Substitutions in a minibinder against the acetolactate synthase small subunit

The binder covered an exposed strand edge, the helix beside it and part of a second sheet on the small subunit of acetolactate synthase from Gammaproteobacteria. All structures and binding changes described here came from a computer model's assessment of predicted complexes, with nothing measured.

Target sequence: MRHIISVLLENESGALSRVAGLFSARSFNIESLSVAPSEDMSASRMTIVTSGSDAVIVQIVKQLDKLIDVIEVSEITSDEHVEREIAFVKIEDKSINKKMMADFSKNEFLKIHKTKNNEIIIECVDSPKKINEFLKSVKKIAVKIVRSGSVGINSN

Starting design, 90 residues: GKETIKMRISLVRYKDKDTGEVEYVLQVNIPNIERDQHVNISVWSYDLGDAEAGLELALAQLRKMKADAGDDVEVEVEITVREVEVDSDQ

A model of the two together, with the target as the first chain:
């Protein structure tokens, strides 16, 4: 079962290394981890997407909360939240007919970037579920796929 | 047929010419659309050590994926390392 964990970390040397060690030592799954400086320059926000039983997630949250650098940790999967990921898909022009191009252009969550090499890059900003659906639809013609991993923030 | 795990690593060092401030952006992607099993790690930090920690996480996940795939798996890695300075146009 997919779970989203939001973590606020102090910007201390070794903080992310201690998180990495925790996950490695206990073999916790990571589908996605995204971390960047927060609105407070002394702290960073991290979004972890992981899979496991509810019992495993409780363990992960408890273990993270014990780390000296962790200011806050919460599991936000069941809370009202906003979650987004960005993906880029490179596709050769020759693989795209006019109907497909029209369909891409009509989709407000896709943005088309043309390149010099008879290729296009499709940018998708959406929920991971929608990104996965899009990627599956273009899997056979995709030359390259790059994705960021999710960021998430609770609404409350 | 043999299974191939493709891994992409991008590390960019941004330097602001005006302030001297340095930022590191690490992005790691390990897609596996067929298994709906993918890994994405993104680290934006002022500390290169955080990018190193992100790589350690990515390698740990890769090892788990290799163990799940068995002995007949091939790993292809693409690595991009860049430095970018932020300037005014000339």
């Amino acid at each position: 079962m997919r779970h989203i964990i939001s973590v606020l970390l102090e910007n201390e040397s070794g903080a992310l290394s201690r998180v990495a060690g925790l996950f490695s030592a206990r073999s916790f799954n990571i589908e996605s981890l995204s971390v960047a400086p927060s609105e407070d320059m002394s702290a960073s926000r991290m979004t972890i997407v992981t899979s496991g039983s509810d019992a495993v997630i409780v363990q992960i949250v408890k273990q993270l909360d014990k780390l000296i650098d962790v200011i806050e940790v919460s599991e936000i999967t069941s809370d009202e939240h906003v979650e987004r990921e960005i993906a880029f898909v490179k596709i050769e022009d020759k693989s795209i007919n006019k109907k497909m191009m029209a369909d891409f252009s009509k989709n407000e969550f896709l943005k088309i970037h043309k390149t010099k090499n008879n290729e296009i890059i499709i940018e998708c900003v959406d929920s991971p579920k929608k990104i996965n659906e899009f990627l599956k639809s273009v899997k056979k013609i995709a030359v390259k796929i790059v994705r960021s991993g999710s960021v998430g923030i609770n609404s409350n | 047929g043999k299974e191939t795990i493709k891994m992409r690593i991008s590390l960019v060092r941004y330097k602001d010419k005006d302030t001297g401030e340095v930022e590191y952006v690490l992005q790691v992607n390990i897609p596996n659309i067929e298994r709906d099993q993918h890994v994405n790690i993104s680290v934006w930090s002022y500390d290169l050590g955080d990018a190193e920690a992100g790589l350690e996480l990515a390698l740990a996940q890769l090892r788990k994926m290799k163990a799940d795939a068995g002995d007949d798996v091939e790993v292809e890695v693409e690595i991009t390392v860049r430095e970018v300075e932020v300037d005014s146009d000339q």

The binder's third strand paired with the backbone of target Glu31, Leu33 and Val35, while its first helix lay across target Leu16, Ser17 and Ala20. Each variant was built on and compared with the incumbent, the best design so far. Residues belong to the binder unless marked as the target's.

The first variant combined Asn40→Arg and Ala53→Gly. Asn40, in the pairing strand, touched target Arg147, Ser148 and Gly149; helical Ala53 touched target Leu16 and Ser17. The modelled interface deteriorated sharply, leaving no reliable docking arrangement. Repulsion from target Arg147 or a helix loosened by glycine could have been responsible.

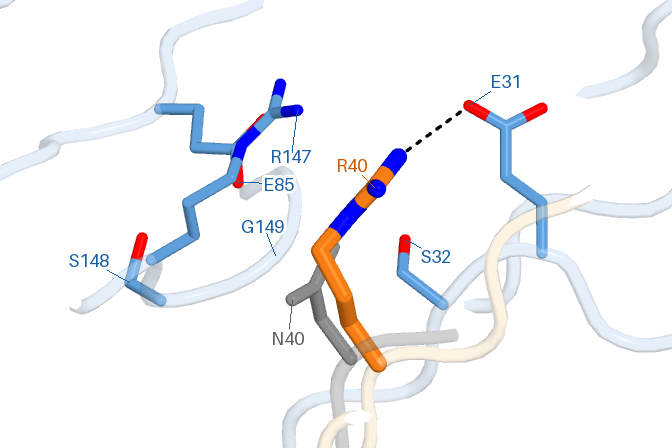
Asn40→Arg near target Glu31 and Arg147, with the old side chain gray, the new one orange and target residues blue. Here and below, any dashes link polar atoms that lie close in one sampled model; the text counts only contacts that most of the models share.

His38→Arg and Trp44→His altered the pairing strand, where His38 touched target Glu31 and Arg147, and Trp44 covered target Ala36 and Pro37. Predicted affinity was essentially unchanged, and the incumbent stayed. Arg38 formed salt bridges with target Glu31 and Glu85, perhaps offset by its proximity to target Arg147 and by His44 missing the proline.

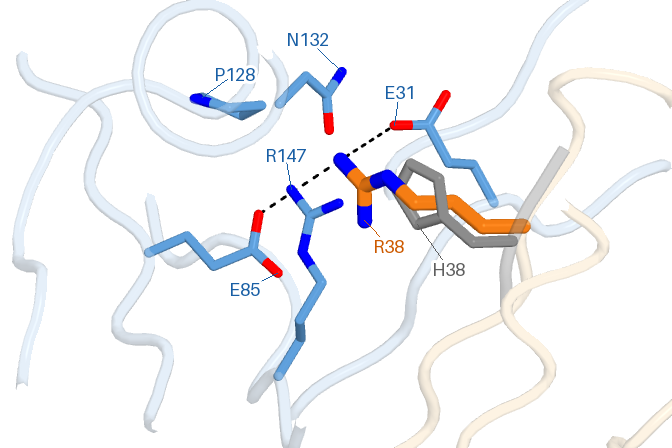
His38→Arg among target Glu31, Glu85 and Arg147.

Asn40→Leu revisited the site against target Arg147, alongside Gln61→His, where the helix hydrogen-bonded to the backbone of target Phe28 and Ile30. The pair was expected to reduce affinity. Leu40 preserved strand pairing, but His61 lost the bond to target Phe28, and Lys64 its bond to target Ser27, suggesting a less secure helix.

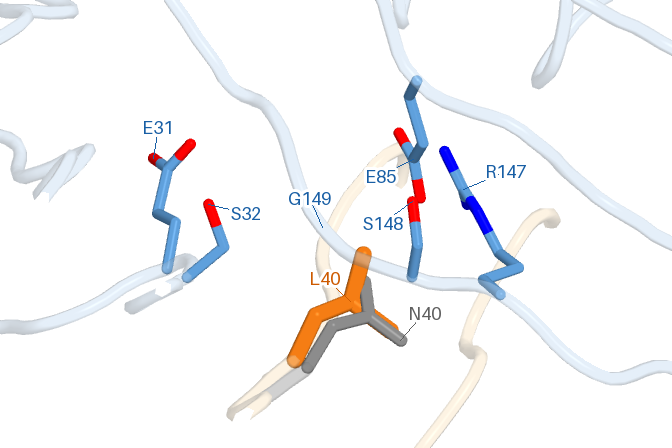
Asn40→Leu beside target Ser32, Arg147 and Gly149.

Asp36→His changed a strand residue without a stable partner, and Ala53→Ser the methyl group against target Leu16 and Ser17. The modelled interface deteriorated. Ser53 bonded to the backbone of target Ser17, but Ile33 and His38 lost packing. A hydroxyl may have been costly to bury in this snug site.

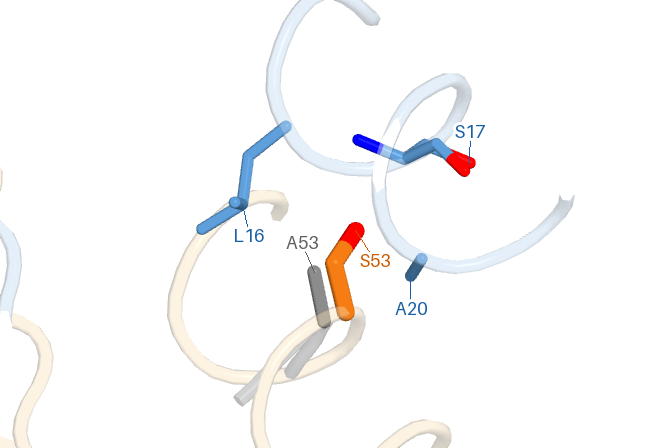
Ala53→Ser against target Leu16, Ser17 and Ala20.

Asp50→Glu and Ala53→Leu enlarged helix residues resting on target Leu16. A large reduction in affinity was expected, and the binder could not be placed reliably. Leucine plausibly overfilled the alanine's space, although its effect was not isolated.

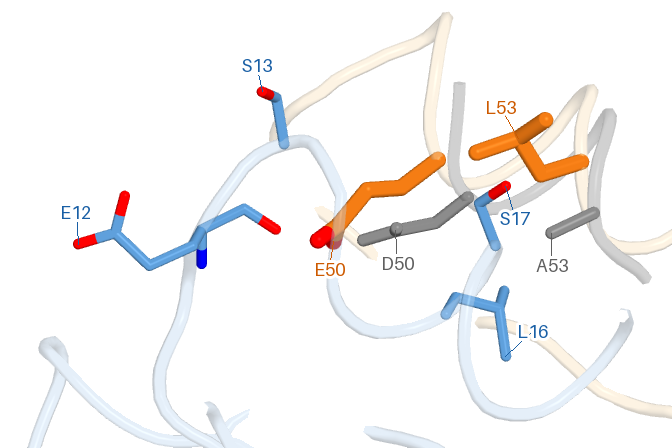
Asp50→Glu and Ala53→Leu near target Ser13, Leu16 and Ser17.

Asn29→Pro replaced a second-strand residue grazing target Val146 and Arg147, while Gln61→Met replaced the amide bonded to target Phe28 and Ile30. The modelled interface deteriorated severely, with no dependable binding geometry. Proline probably disturbed the binder's sheet, and methionine could not supply glutamine's hydrogen bonds.

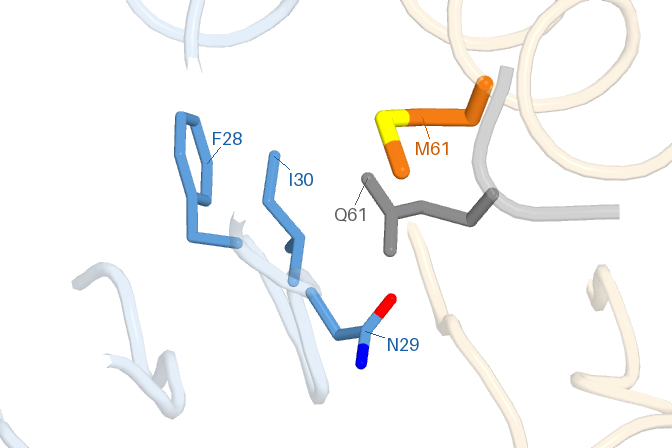
Gln61→Met beside target Phe28, Asn29 and Ile30.

Ser42→Gln and Val43→Met lengthened pairing-strand residues, the serine touching target Ser34 and the valine target Leu16 and Val35. This was expected to reduce affinity. Met43 additionally reached target Leu33, but Gln42 lost the serine's packing. The backbone bonds survived, so longer side chains may simply have fitted less well.

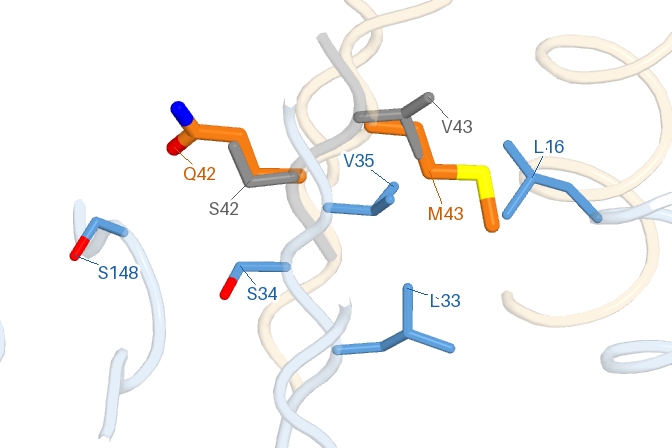
Ser42→Gln and Val43→Met along target Leu33, Ser34 and Val35.

Asn29→Trp, at the light contact with target Val146 and Arg147, came with His38→Ser, which replaced a hydrogen-bond partner of target Glu31. The modelled interface deteriorated. Trp29 settled against target Ile145 and Arg147, but Ser38 only brushed the glutamate, a loss that may have outweighed the added packing.

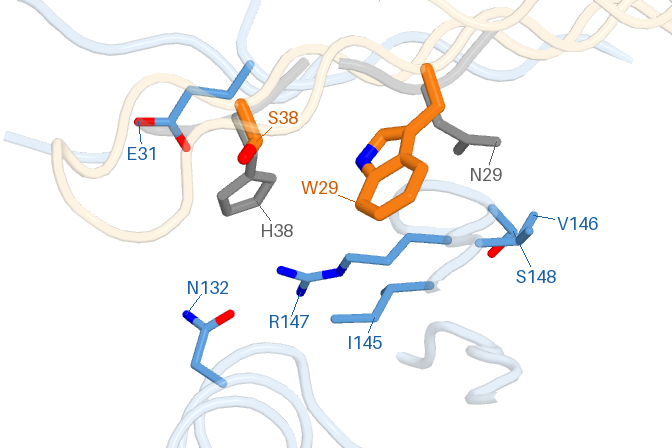
Asn29→Trp and His38→Ser near target Glu31, Ile145 and Arg147.

Asn29→Tyr, Glu34→Asp and Asp50→Phe came together. Asn29 skimmed target Val146 and Arg147, loop residue Glu34 had no lasting contact, and Asp50 touched target Leu16. The modelled interface improved, and this variant became the incumbent. Phe50 nestled among target Leu9, Asn11, Leu16 and Val35, and Glu56 gained a hydrogen bond to target Ser17. Since Tyr29 and Asp34 made little or no contact, the likeliest explanation was an aromatic ring replacing a charge on a largely hydrophobic patch.

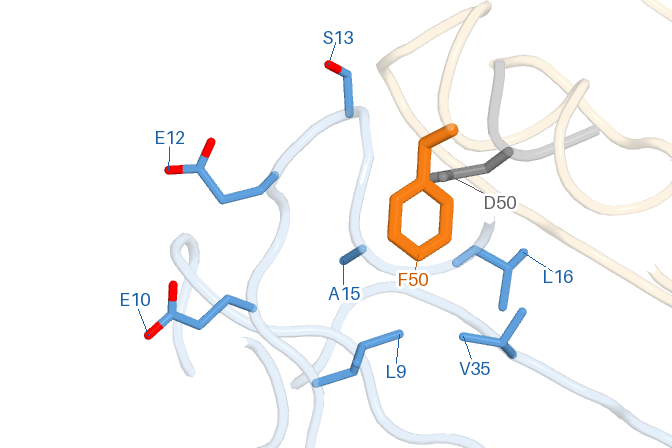
Asp50→Phe among target Leu9, Leu16 and Val35.

Tyr29→Pro and Ile41→Ser replaced strand residues that grazed target Ile145 and leaned on target Leu33, respectively. They were expected to reduce affinity greatly, and no trustworthy complex emerged. Proline again may have disrupted the sheet, while serine removed hydrophobic bulk from the pairing strand.

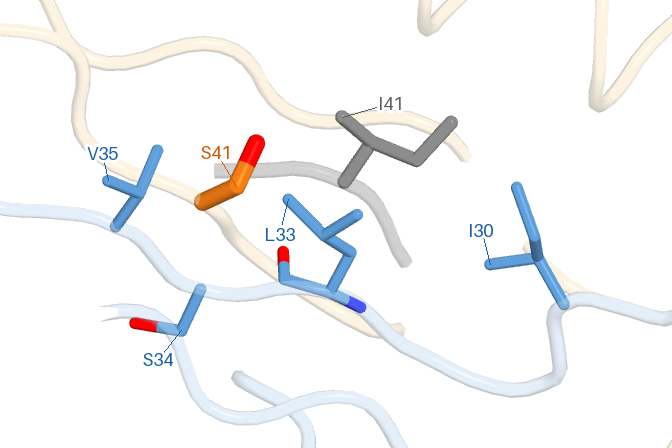
Ile41→Ser, overlaid on the earlier design's pose, near target Ile30 and Leu33.

Phe50→Thr changed the ring on the hydrophobic patch, and Gln61→Glu an amide then bonded to target Asn29 and Ile30. The modelled interface deteriorated markedly. Thr50 reached only target Leu16, Glu61 lost the bond to target Asn29, and Glu56 released target Ser17. Both substitutions probably loosened the helix's hold.

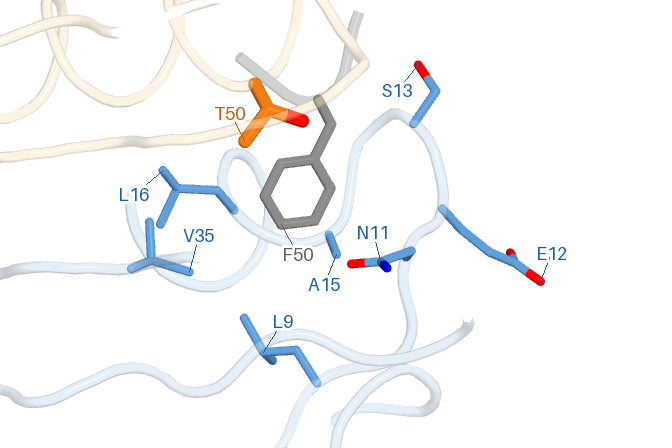
Phe50→Thr near target Leu9, Asn11, Leu16 and Val35.

Tyr29→Gln and Lys64→Leu replaced the tyrosine skimming target Ile145 and a helical lysine lying on target Ser27, Phe28 and Asn29. The combination was expected to enhance affinity, and both substitutions entered the incumbent. Gln29 touched target Val146 and bonded to the backbone of target Arg147, while Leu64 stayed against target Ser27 and Asn29. Either the new bond or shedding a charge beside the target loop could have helped.

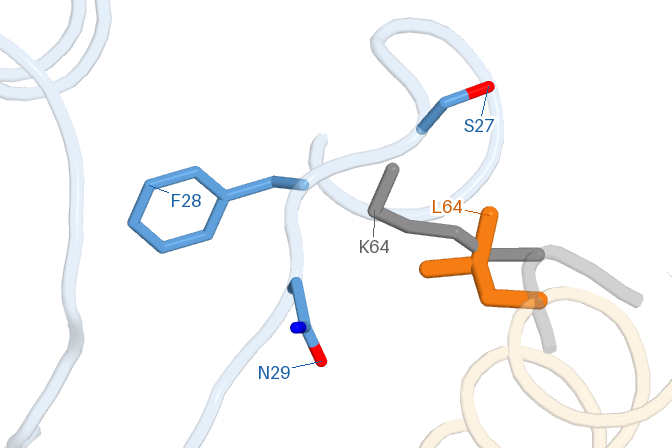
Lys64→Leu against target Ser27, Phe28 and Asn29.

Val43→Met, Gly49→Arg and Ala60→Ser followed. Val43 touched target Leu16 and Val35; in the helix, Gly49 grazed target Ser13 and Ala60 met target Ser24. The modelled interface deteriorated greatly. The new residues kept the same partners, so their contacts explained little, though Phe50's separation from target Leu9 suggested crowding by methionine.

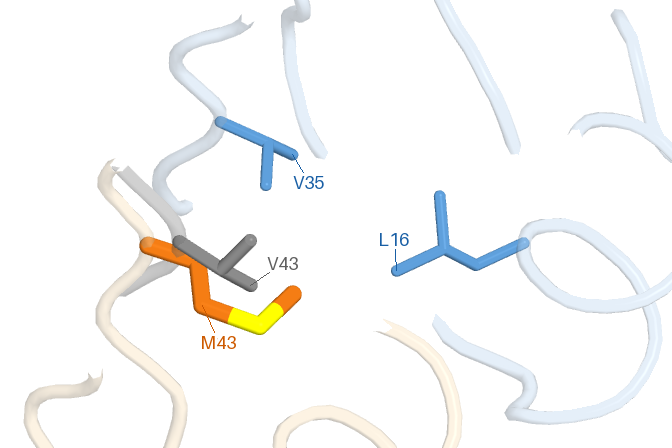
Val43→Met beside target Leu16 and Val35.

Ile33→Leu and Tyr46→Asp altered loops, where Ile33 then lacked a steady partner and Tyr46 covered target Pro37 and Met41. Reduced affinity was predicted. Leu33 just reached target Lys139, and Asp46 made no persistent contact, probably leaving a useful nonpolar surface uncovered.

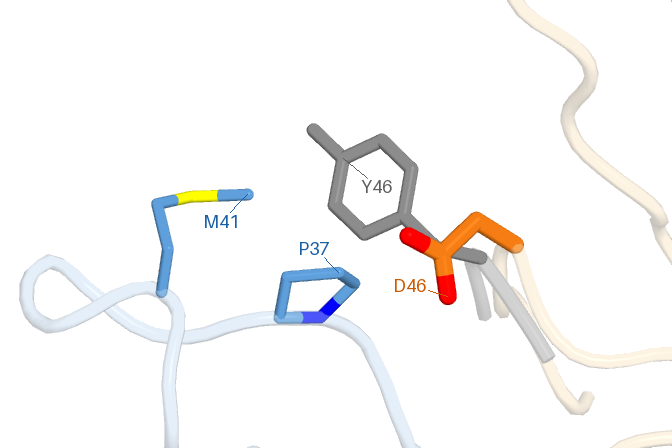
Tyr46→Asp near target Pro37 and Met41.

Asp34→Ser, Tyr46→Pro and Phe50→Met replaced an unengaged loop residue and the rings covering target Pro37 and the patch around target Leu9. The modelled interface deteriorated steeply. Ser34 remained unengaged, Pro46 scarcely met target Pro37, and Met50 retained only target Leu16. Hydrophobic character alone apparently could not replace broad aromatic surfaces.

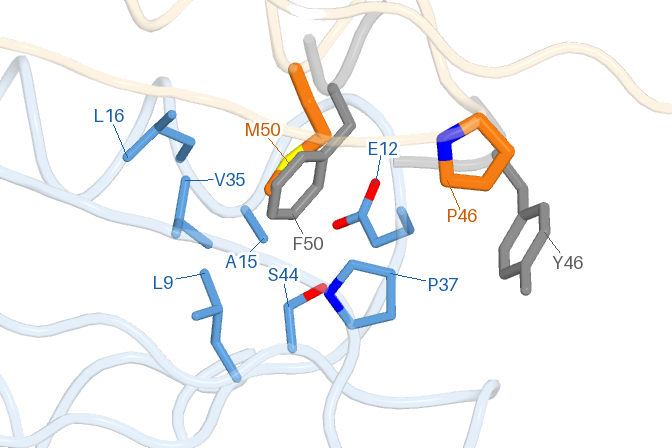
Tyr46→Pro and Phe50→Met near target Leu9, Leu16 and Pro37.

Val39→Ser and Asn40→Ile changed the pairing strand, where Val39 brushed target Ile30 and Glu31, and Asn40 rested on target Arg147. The modelled interface improved, and both were kept. Ser39 bonded to the backbone of target Ile30, Ile40 added contact with target Gly149, and Ser42 bonded to the backbone of target Ser148. The new bonds may have helped, as may isoleucine's strand preference, stronger than that of the leucine or arginine tried earlier.

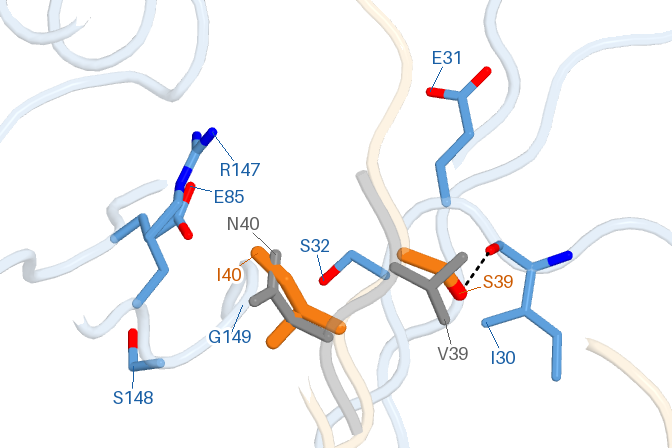
Val39→Ser and Asn40→Ile near target Ile30, Arg147 and Gly149.

That variant was the best overall and was expected to enhance affinity greatly over the start. It carried Asn29→Gln, Glu34→Asp, Val39→Ser, Asn40→Ile, Asp50→Phe and Lys64→Leu.

Final design: GKETIKMRISLVRYKDKDTGEVEYVLQVQIPNIDRDQHSIISVWSYDLGFAEAGLELALAQLRLMKADAGDDVEVEVEITVREVEVDSDQ

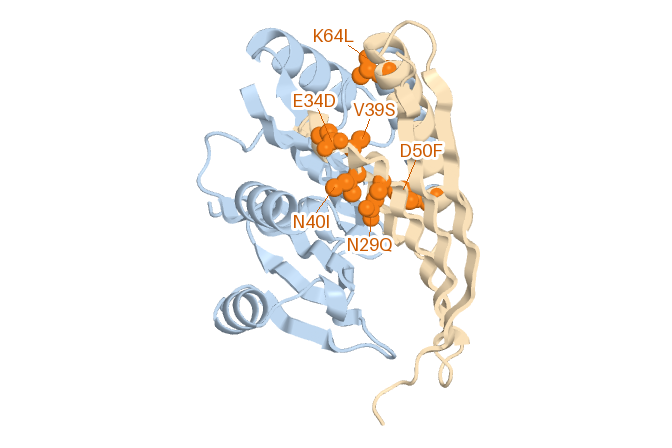
The final complex, with the target pale blue, the binder pale orange and side chains differing from the start as orange spheres.

The predictions favored a binder that extended the target's sheet through the backbone of positions 40, 42 and 44, with aromatic rings alongside: Phe50 on target Leu9, Leu16 and Val35, and Tyr46 on target Pro37 and Met41. They favored branched hydrophobic residues at 40, 41 and 43, small residues at 42 and 53, and neutral hydrogen-bonding groups at 29, 39 and 61 that reached the target's backbone. Leu57 and Leu64 added packing along the helix, whereas extra salt bridges at 38 brought no evident gain.

Because substitutions always came in groups, these preferences remained inferences. The predictions disfavored variants with proline at 29, methionine at 43, any tested replacement of Ala53 or Gln61, or loss of the ring at 46 or 50.